Mutational analysis of a minibinder against UPF0235 protein FRD01_16450

The target was UPF0235 protein FRD01_16450 from Microvenator marinus.

Target sequence: MSVFEAKDGGTLIRVYAAPRASKEAVIGEFDGMLKVAVKAPPVDGAANKAFEKFLGKKLGSPVTLVSGASGRRKVFWVEMDPEDVAARLA

Starting binder sequence: SPEDDEYISFDEAMALVRKYFAAGEVTREDFNRYASILISLHRQGASARAIDDVFDAFLDVVDERRAQ

Computed backbone of the complex, before any changes:
Amino acid sequence: MSVFEAKDGGTLIRVYAAPRASKEAVIGEFDGMLKVAVKAPPVDGAANKAFEKFLGKKLGSPVTLVSGASGRRKVFWVEMDPEDVAARLA
Amino acid sequence: SPEDDEYISFDEAMALVRKYFAAGEVTREDFNRYASILISLHRQGASARAIDDVFDAFLDVVDERRAQ
């Protein structure tokens, strides 16, 4: 599966939730996923909102958690073409 | 720590609030409330943290609506 996959008029973003960090960032690719760090523990419910906020800010568009609410492997969706998503998260 | 945070700007927050409303994620009442608060804070010269805190509260409303 690719990091970014076209779905339902938008893009699925496969995320690996990195360990809690003092600075939120896209770190790189890991195991076919985008490695992203936020300030909350990666398996905490608060972390899911933090990921949505961080990605939403970077993309300028609402981001929705689709799966992985309690795990480090998470999938989000955004109403944006995969090429635009990839460019903004580079 | 708050010093390490990259706070959402007024322009970014307003753009997202509008897009959440356009996507049907919040009610018109939700939109009117949070847009008005953000605009008022911006006019008052409120801190970046104040804008960011209001946007966090808005995202909590989005979560509430998604759970319904």

Every structure and outcome described here was computed, and none was measured in a laboratory.

1. The first variant carried D5->N, in helix 1 of the binder, where the aspartate had no lasting contact with the target. Predicted affinity decreased relative to the starting design, which remained the baseline. N5 formed a backbone hydrogen bond to target K57, so the contacts did not explain the decline. Losing a negative charge near a lysine-rich surface may have outweighed that bond.

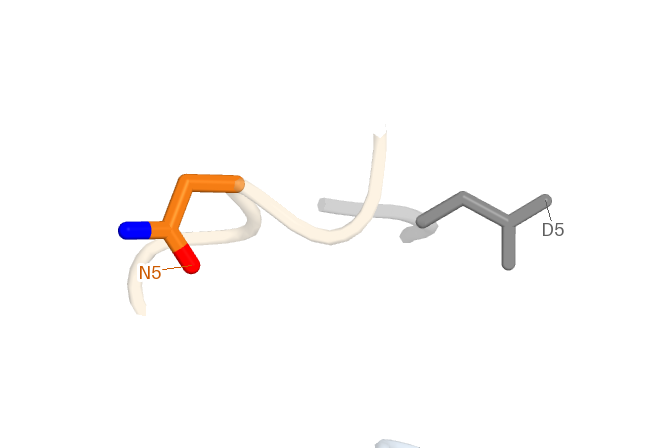
D5->N, with the earlier binder overlaid on the new pose and no target residue near enough to draw; in the close-ups, old side chains are gray, new ones orange and target residues blue. These views use one predicted model apiece and draw its polar contacts as dashes; the discussion ignores those that don't recur across predictions.

2. D5->S + E12->Y changed the same aspartate together with a helix 2 glutamate that lay against target K57. The pair was predicted to destabilize the complex severely and was discarded. No reliable binding arrangement emerged. Both mutations removed a negative charge, one directly beside a target lysine, but this variant could not separate their effects.

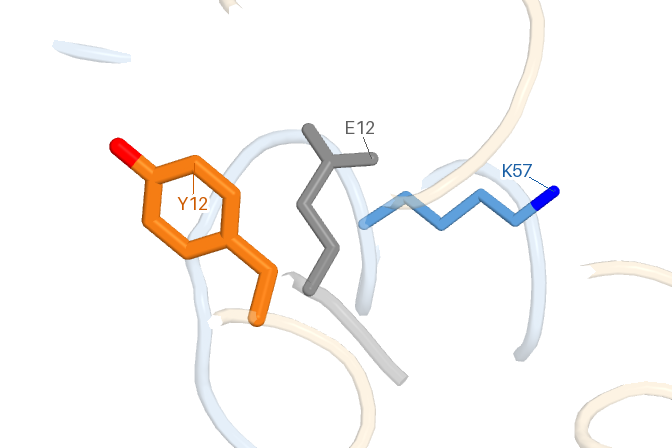
E12->Y shown with target K57.

3. R66->K altered a helix 4 arginine that formed a salt bridge with target E52 and both hydrogen-bonded to and rested on target T64. The variant was a far poorer predicted binder, and R66 was kept. The binder could no longer be docked with confidence, although the charge was unchanged. Arginine's broad guanidinium group can probably serve both partners at once, which lysine's single amino group would struggle to do.

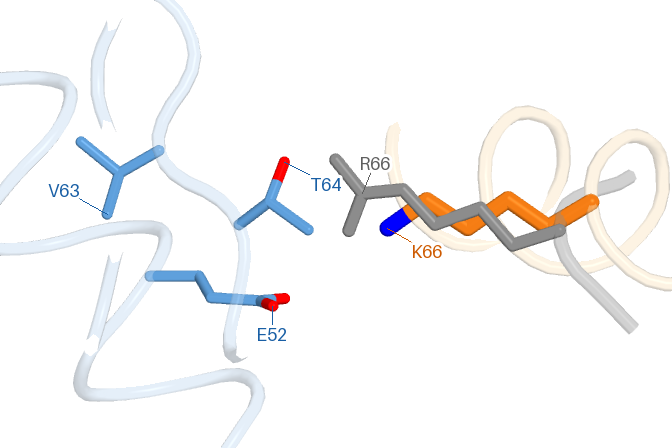
R66->K shown with target E52, V63 and T64.

4. In D4->Y + L16->V, the helix 1 aspartate had no persistent partner, whereas the helix 2 leucine covered target G56, G60 and S61. The combination was computed to be highly unfavorable and was rejected. Its placement on the target was uncertain. Glycines leave the backbone exposed, and the shorter valine may have failed to reach that surface, though the loss of D4 could also have contributed.

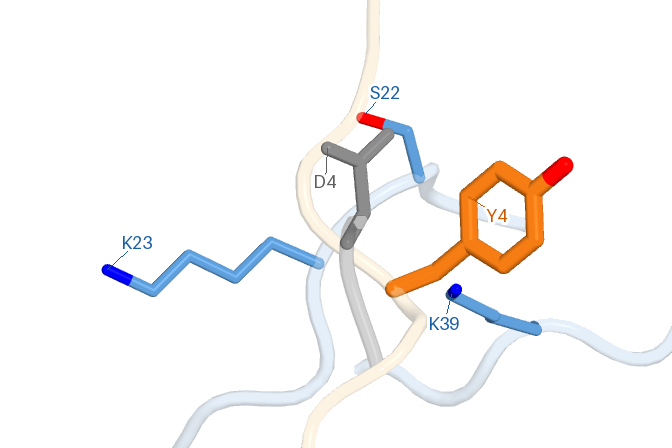
D4->Y, overlaid on the earlier pose, with target S22, K23 and K39.

5. D4->E + D5->K replaced two helix 1 aspartates, neither in steady contact with the target. Predicted affinity fell steeply, so the baseline stood. With no dependable pose, there were no new contacts to explain the result. The first mutation preserved charge and the second reversed it, making repulsion from the target's lysines a plausible but untested cause.

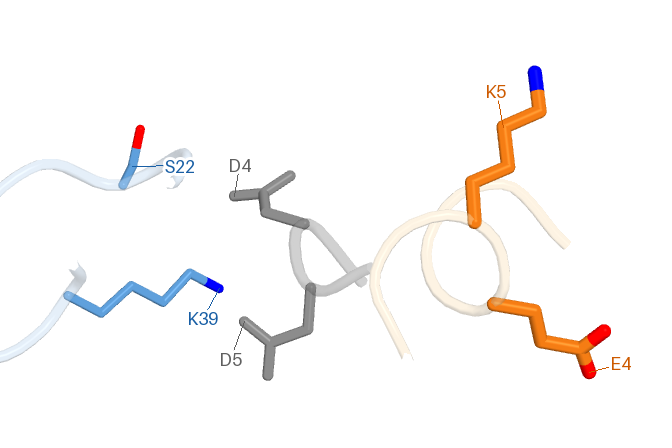
D4->E + D5->K, overlaid on the earlier pose, with target S22 and K39.

6. D56->Q changed a helix 4 aspartate that lay against target K53 and formed a salt bridge with it. This single mutation was predicted to destabilize the complex greatly and was not retained. No well-defined complex resulted. Glutamine can form hydrogen bonds but not an ion pair, which suggested that the charge of D56 helped hold helix 4 on the target.

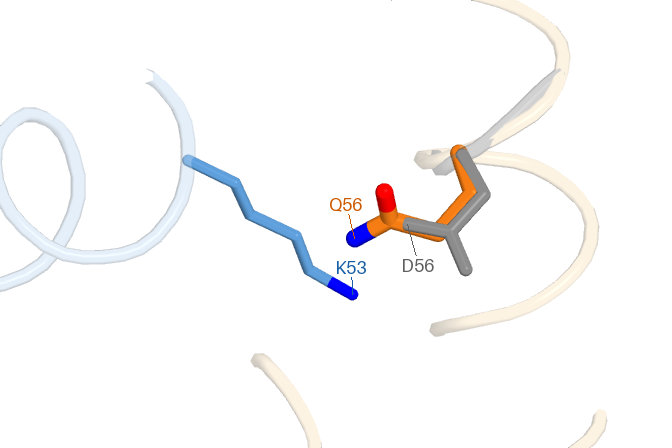
D56->Q, overlaid on the earlier pose, with target K53.

7. E6->K + Y20->F involved a helix 1 glutamate that only grazed target K57 and a helix 2 tyrosine that rested on target P62. The result was a much poorer predicted binder, and neither mutation was kept. The binding mode was unresolved. Phenylalanine preserved a ring suited to proline, so the charge reversal seemed the likelier cause, but a role for the tyrosine hydroxyl could not be excluded.

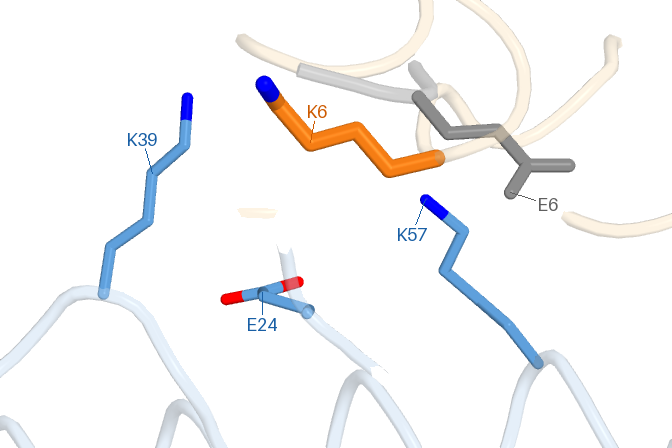
E6->K shown with target E24, K39 and K57.

8. E6->R altered only the glutamate at the edge of target K57. It was computed to be strongly unfavorable, leaving the baseline unchanged. The binder again lacked a credible position on the target. Arginine was probably repelled by target K39 and K57, an indication that even a residue with little direct contact can matter through its charge.

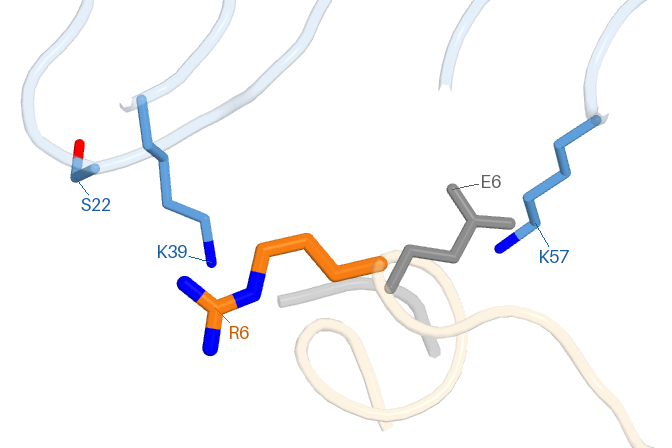
E6->R shown with target S22, K39 and K57.

9. L16->T replaced the leucine lying across target G56, G60 and S61. Predicted affinity decreased sharply, and leucine was retained. No trustworthy pose was obtained. Like valine, threonine is short and branched next to the backbone, so it probably covered this shallow patch poorly and may also have weakened helix 2.

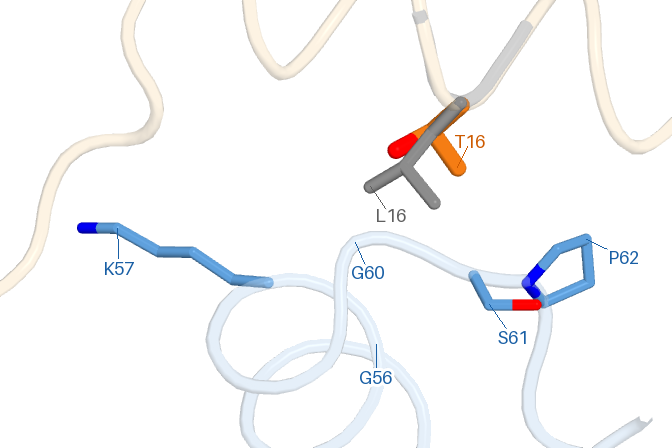
L16->T, overlaid on the earlier pose, with target G56, K57, G60, S61 and P62.

10. Y20->N + E25->F changed the tyrosine on target P62 and a loop glutamate that brushed target T64. The pair was predicted to destabilize the complex substantially and was set aside. The interface could not be modelled reliably. Asparagine offers no ring to stack on proline, while phenylalanine added bulk to the loop, and either could have been responsible.

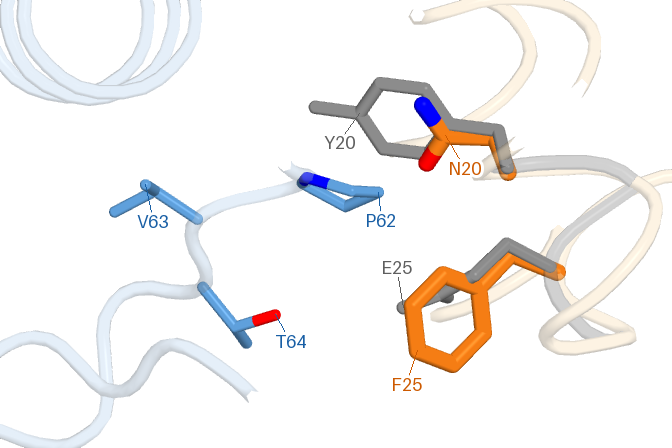
Y20->N + E25->F, overlaid on the earlier pose, with target P62, V63 and T64.

11. D63->E lengthened an acidic helix 4 residue that sat close to the like charge of target E52. Predicted affinity increased, and this variant became the baseline. E63 made no steady contact with the target in this model. Its longer side chain may have allowed the charge to sit more comfortably, and glutamate also suits helices better than aspartate, but no new bond at this position accounted for the gain.

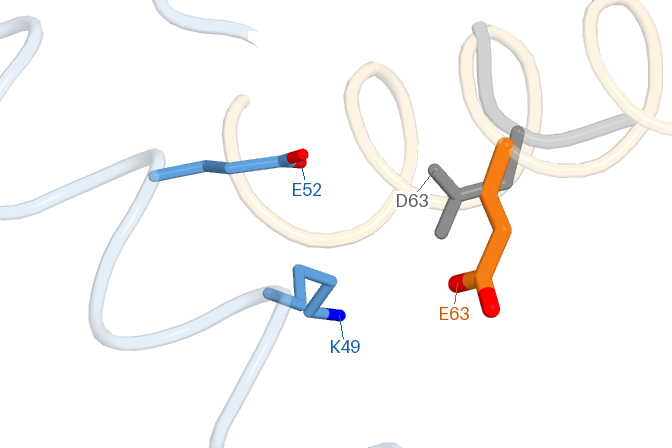
D63->E shown with target K49 and E52.

12. E6->D shortened the helix 1 glutamate, which in the new baseline formed a salt bridge with target K39. The mutation was computed to be favorable and was carried forward alongside E63. D6 kept the salt bridge, lay against target K39 and E24, and hydrogen-bonded to the E24 backbone, while binder D5 gained a salt bridge with target K23. The shorter acid apparently fitted these loops more closely, enough to offset its proximity to the negative charge of E24.

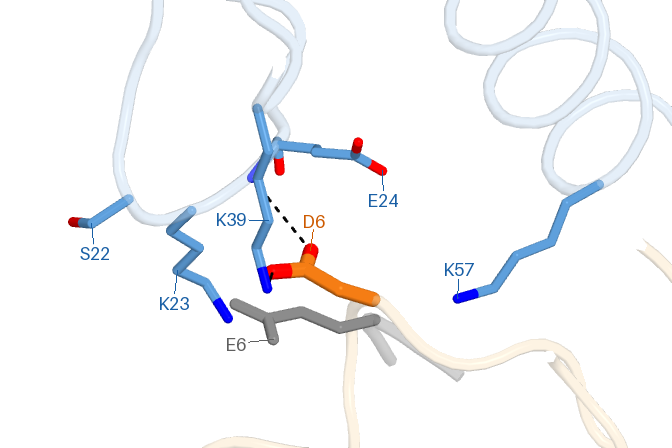
E6->D shown with target S22, K23, E24, K39 and K57.

13. E12->Y, now made alone, replaced the helix 2 glutamate lying against target K57. The variant was a far poorer predicted binder than the baseline and was dropped. It gave no convincing docked structure. The mutation was thus damaging without D5->S, probably because K57 needed an acidic neighbor here or because the ring did not fit.

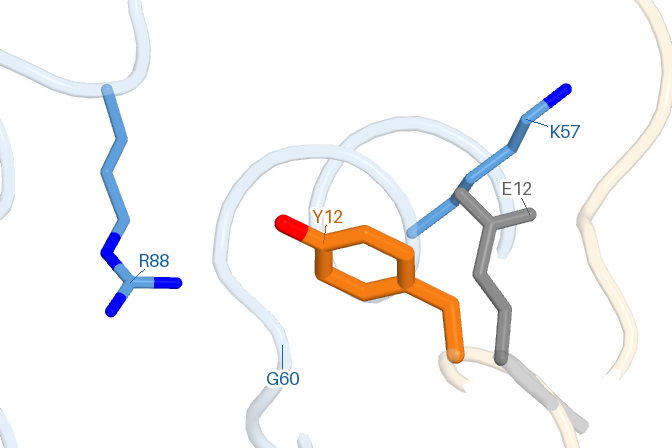
E12->Y shown with target K57, G60 and R88.

14. I8->F + F55->Y changed a loop isoleucine that scarcely reached target K57 and a helix 4 phenylalanine that rested on target K53. Together they were predicted to stabilize the complex, and both joined D6 and E63 in the baseline. F8 lay against both K53 and K57, and Y55 stayed on K53. Binder E12 and D56 gained salt bridges with target K57 and K49, respectively. In exchange, D5 lost its salt bridge with K23 and a backbone hydrogen bond to K57, and D6 no longer packed against E24. Aromatic rings suit the long hydrocarbon stems of lysines, which may explain the gain, although neither mutation was tested alone.

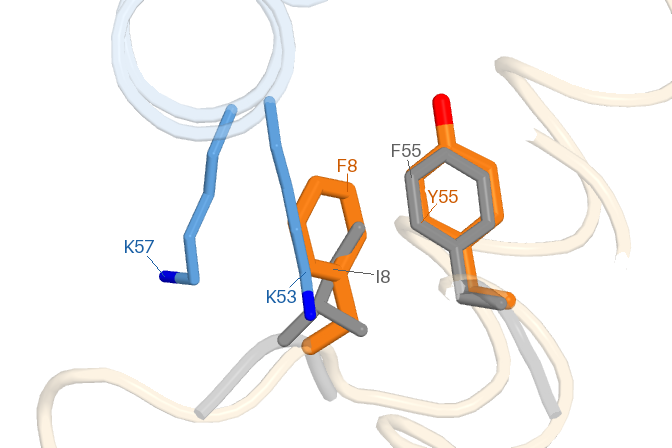
I8->F + F55->Y shown with target K53 and K57.

15. E63->L removed the helix 4 glutamate, which in this baseline again lay near the like charge of target E52. Predicted affinity dropped markedly, and E63 was kept. No settled pose was found. Relief from repulsion by E52 therefore seemed insufficient to explain the preferences here. An acid may have contributed longer-range attraction to target K49, or leucine may have been ill suited to such polar surroundings.

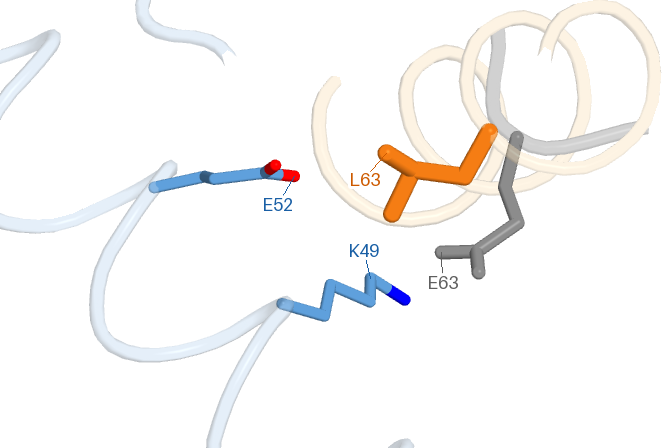
E63->L, overlaid on the earlier pose, with target K49 and E52.

16. D5->Y + D52->E combined a helix 1 aspartate in marginal contact with target K57 and a helix 4 aspartate that formed a salt bridge with target K53. The pair was computed to be very unfavorable and was not adopted. Y5 found no steady partner, while E52 of the binder kept the salt bridge and packed against K53. However, binder E12 and Y55 lost their packing on K57 and K53, and D56 lost its salt bridge with K49. The longer acid may have disturbed the arrangement around K53, but the lost charge at position 5 was also a possible cause.

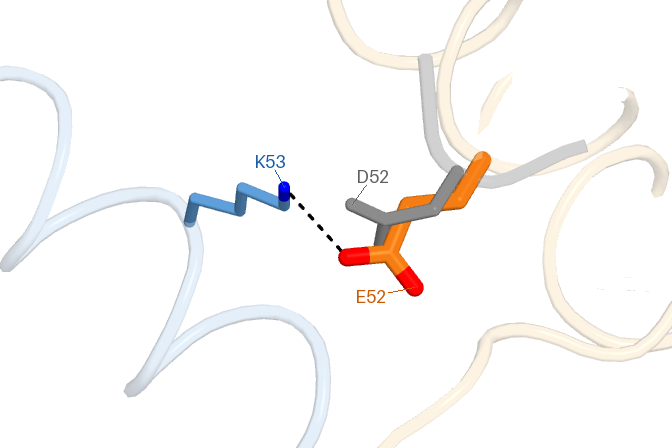
D52->E shown with target K53.

17. F8->M + L16->N replaced the loop ring on target K53 and K57 and the helix 2 leucine, which now covered target G60 and S61. This was a much poorer predicted binder, so both original residues stayed. Its position on the target was indeterminate. A small polar residue at position 16 plausibly failed much as threonine had, though losing the F8 ring may have added to the effect.

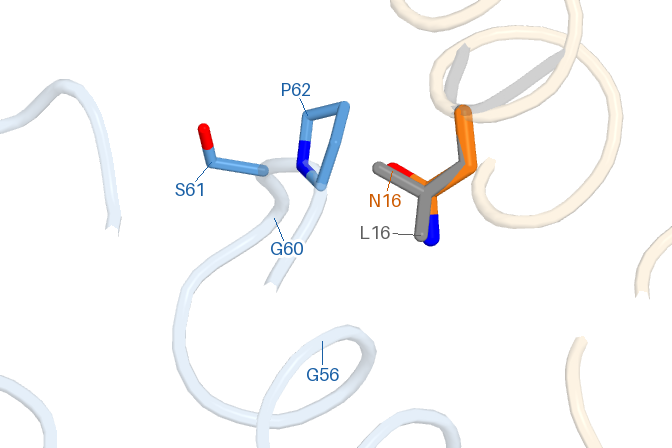
L16->N, overlaid on the earlier pose, with target G56, G60, S61 and P62.

18. E25->Q neutralized a loop glutamate that lightly touched target P62 and T64. Predicted affinity was essentially unchanged, and the baseline was retained. Q25 made the same faint contacts, while binder R66 lost its hydrogen bond to T64. The charge at this peripheral position appeared to matter little, and that one hydrogen bond was probably not the whole of R66's contribution.

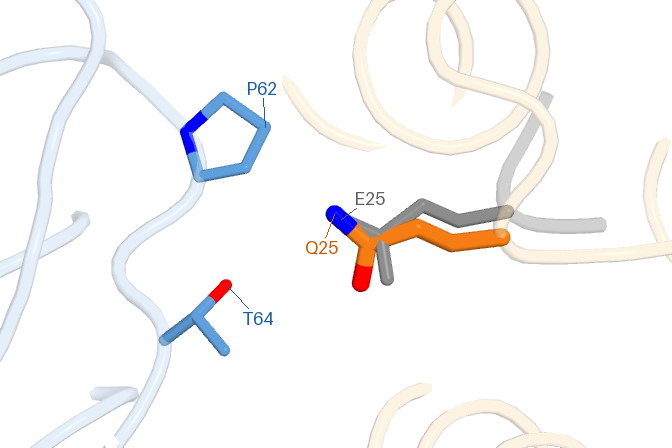
E25->Q shown with target P62 and T64.

The best design overall was variant 14, carrying E6->D + I8->F + F55->Y + D63->E. It was a far better predicted binder than the starting design, and its interface was modelled with confidence.

Final binder sequence: SPEDDDYFSFDEAMALVRKYFAAGEVTREDFNRYASILISLHRQGASARAIDDVYDAFLDVVEERRAQ

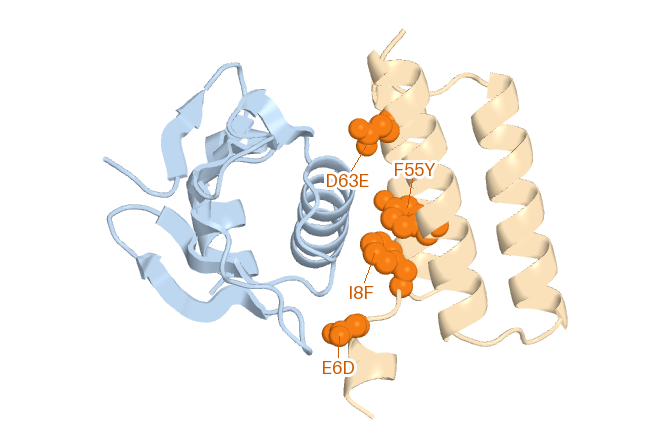
The final complex, with the target in pale blue, the binder in pale orange and the side chains that differ from the start as orange spheres.

Taken together, the predictions favored an acidic binder face set against the target's helical lysines. Binder D52 and D56 paired with K53, D56 and D60 with K49, and E12 with K57. The lysine stems were covered by aromatic F8 and Y55 and by L59, although the two aromatic mutations were supported only as a pair. On the adjoining target loop, the predictions favored leucine at binder position 16 over G60 and S61, while K19 bonded to the G60 backbone and shared P62 with Y20. Arginine was preferred at position 66, spanning target E52 and T64. At the margins, the length of the acid mattered, with aspartate favored at position 6 and glutamate at 63.

The predictions disfavored positive charge at binder position 6, neutral replacements for the acids at 5, 12, 56 and 63, smaller or polar residues at 16, and lysine at 66. Only the charge at position 25 appeared dispensable among those tested alone.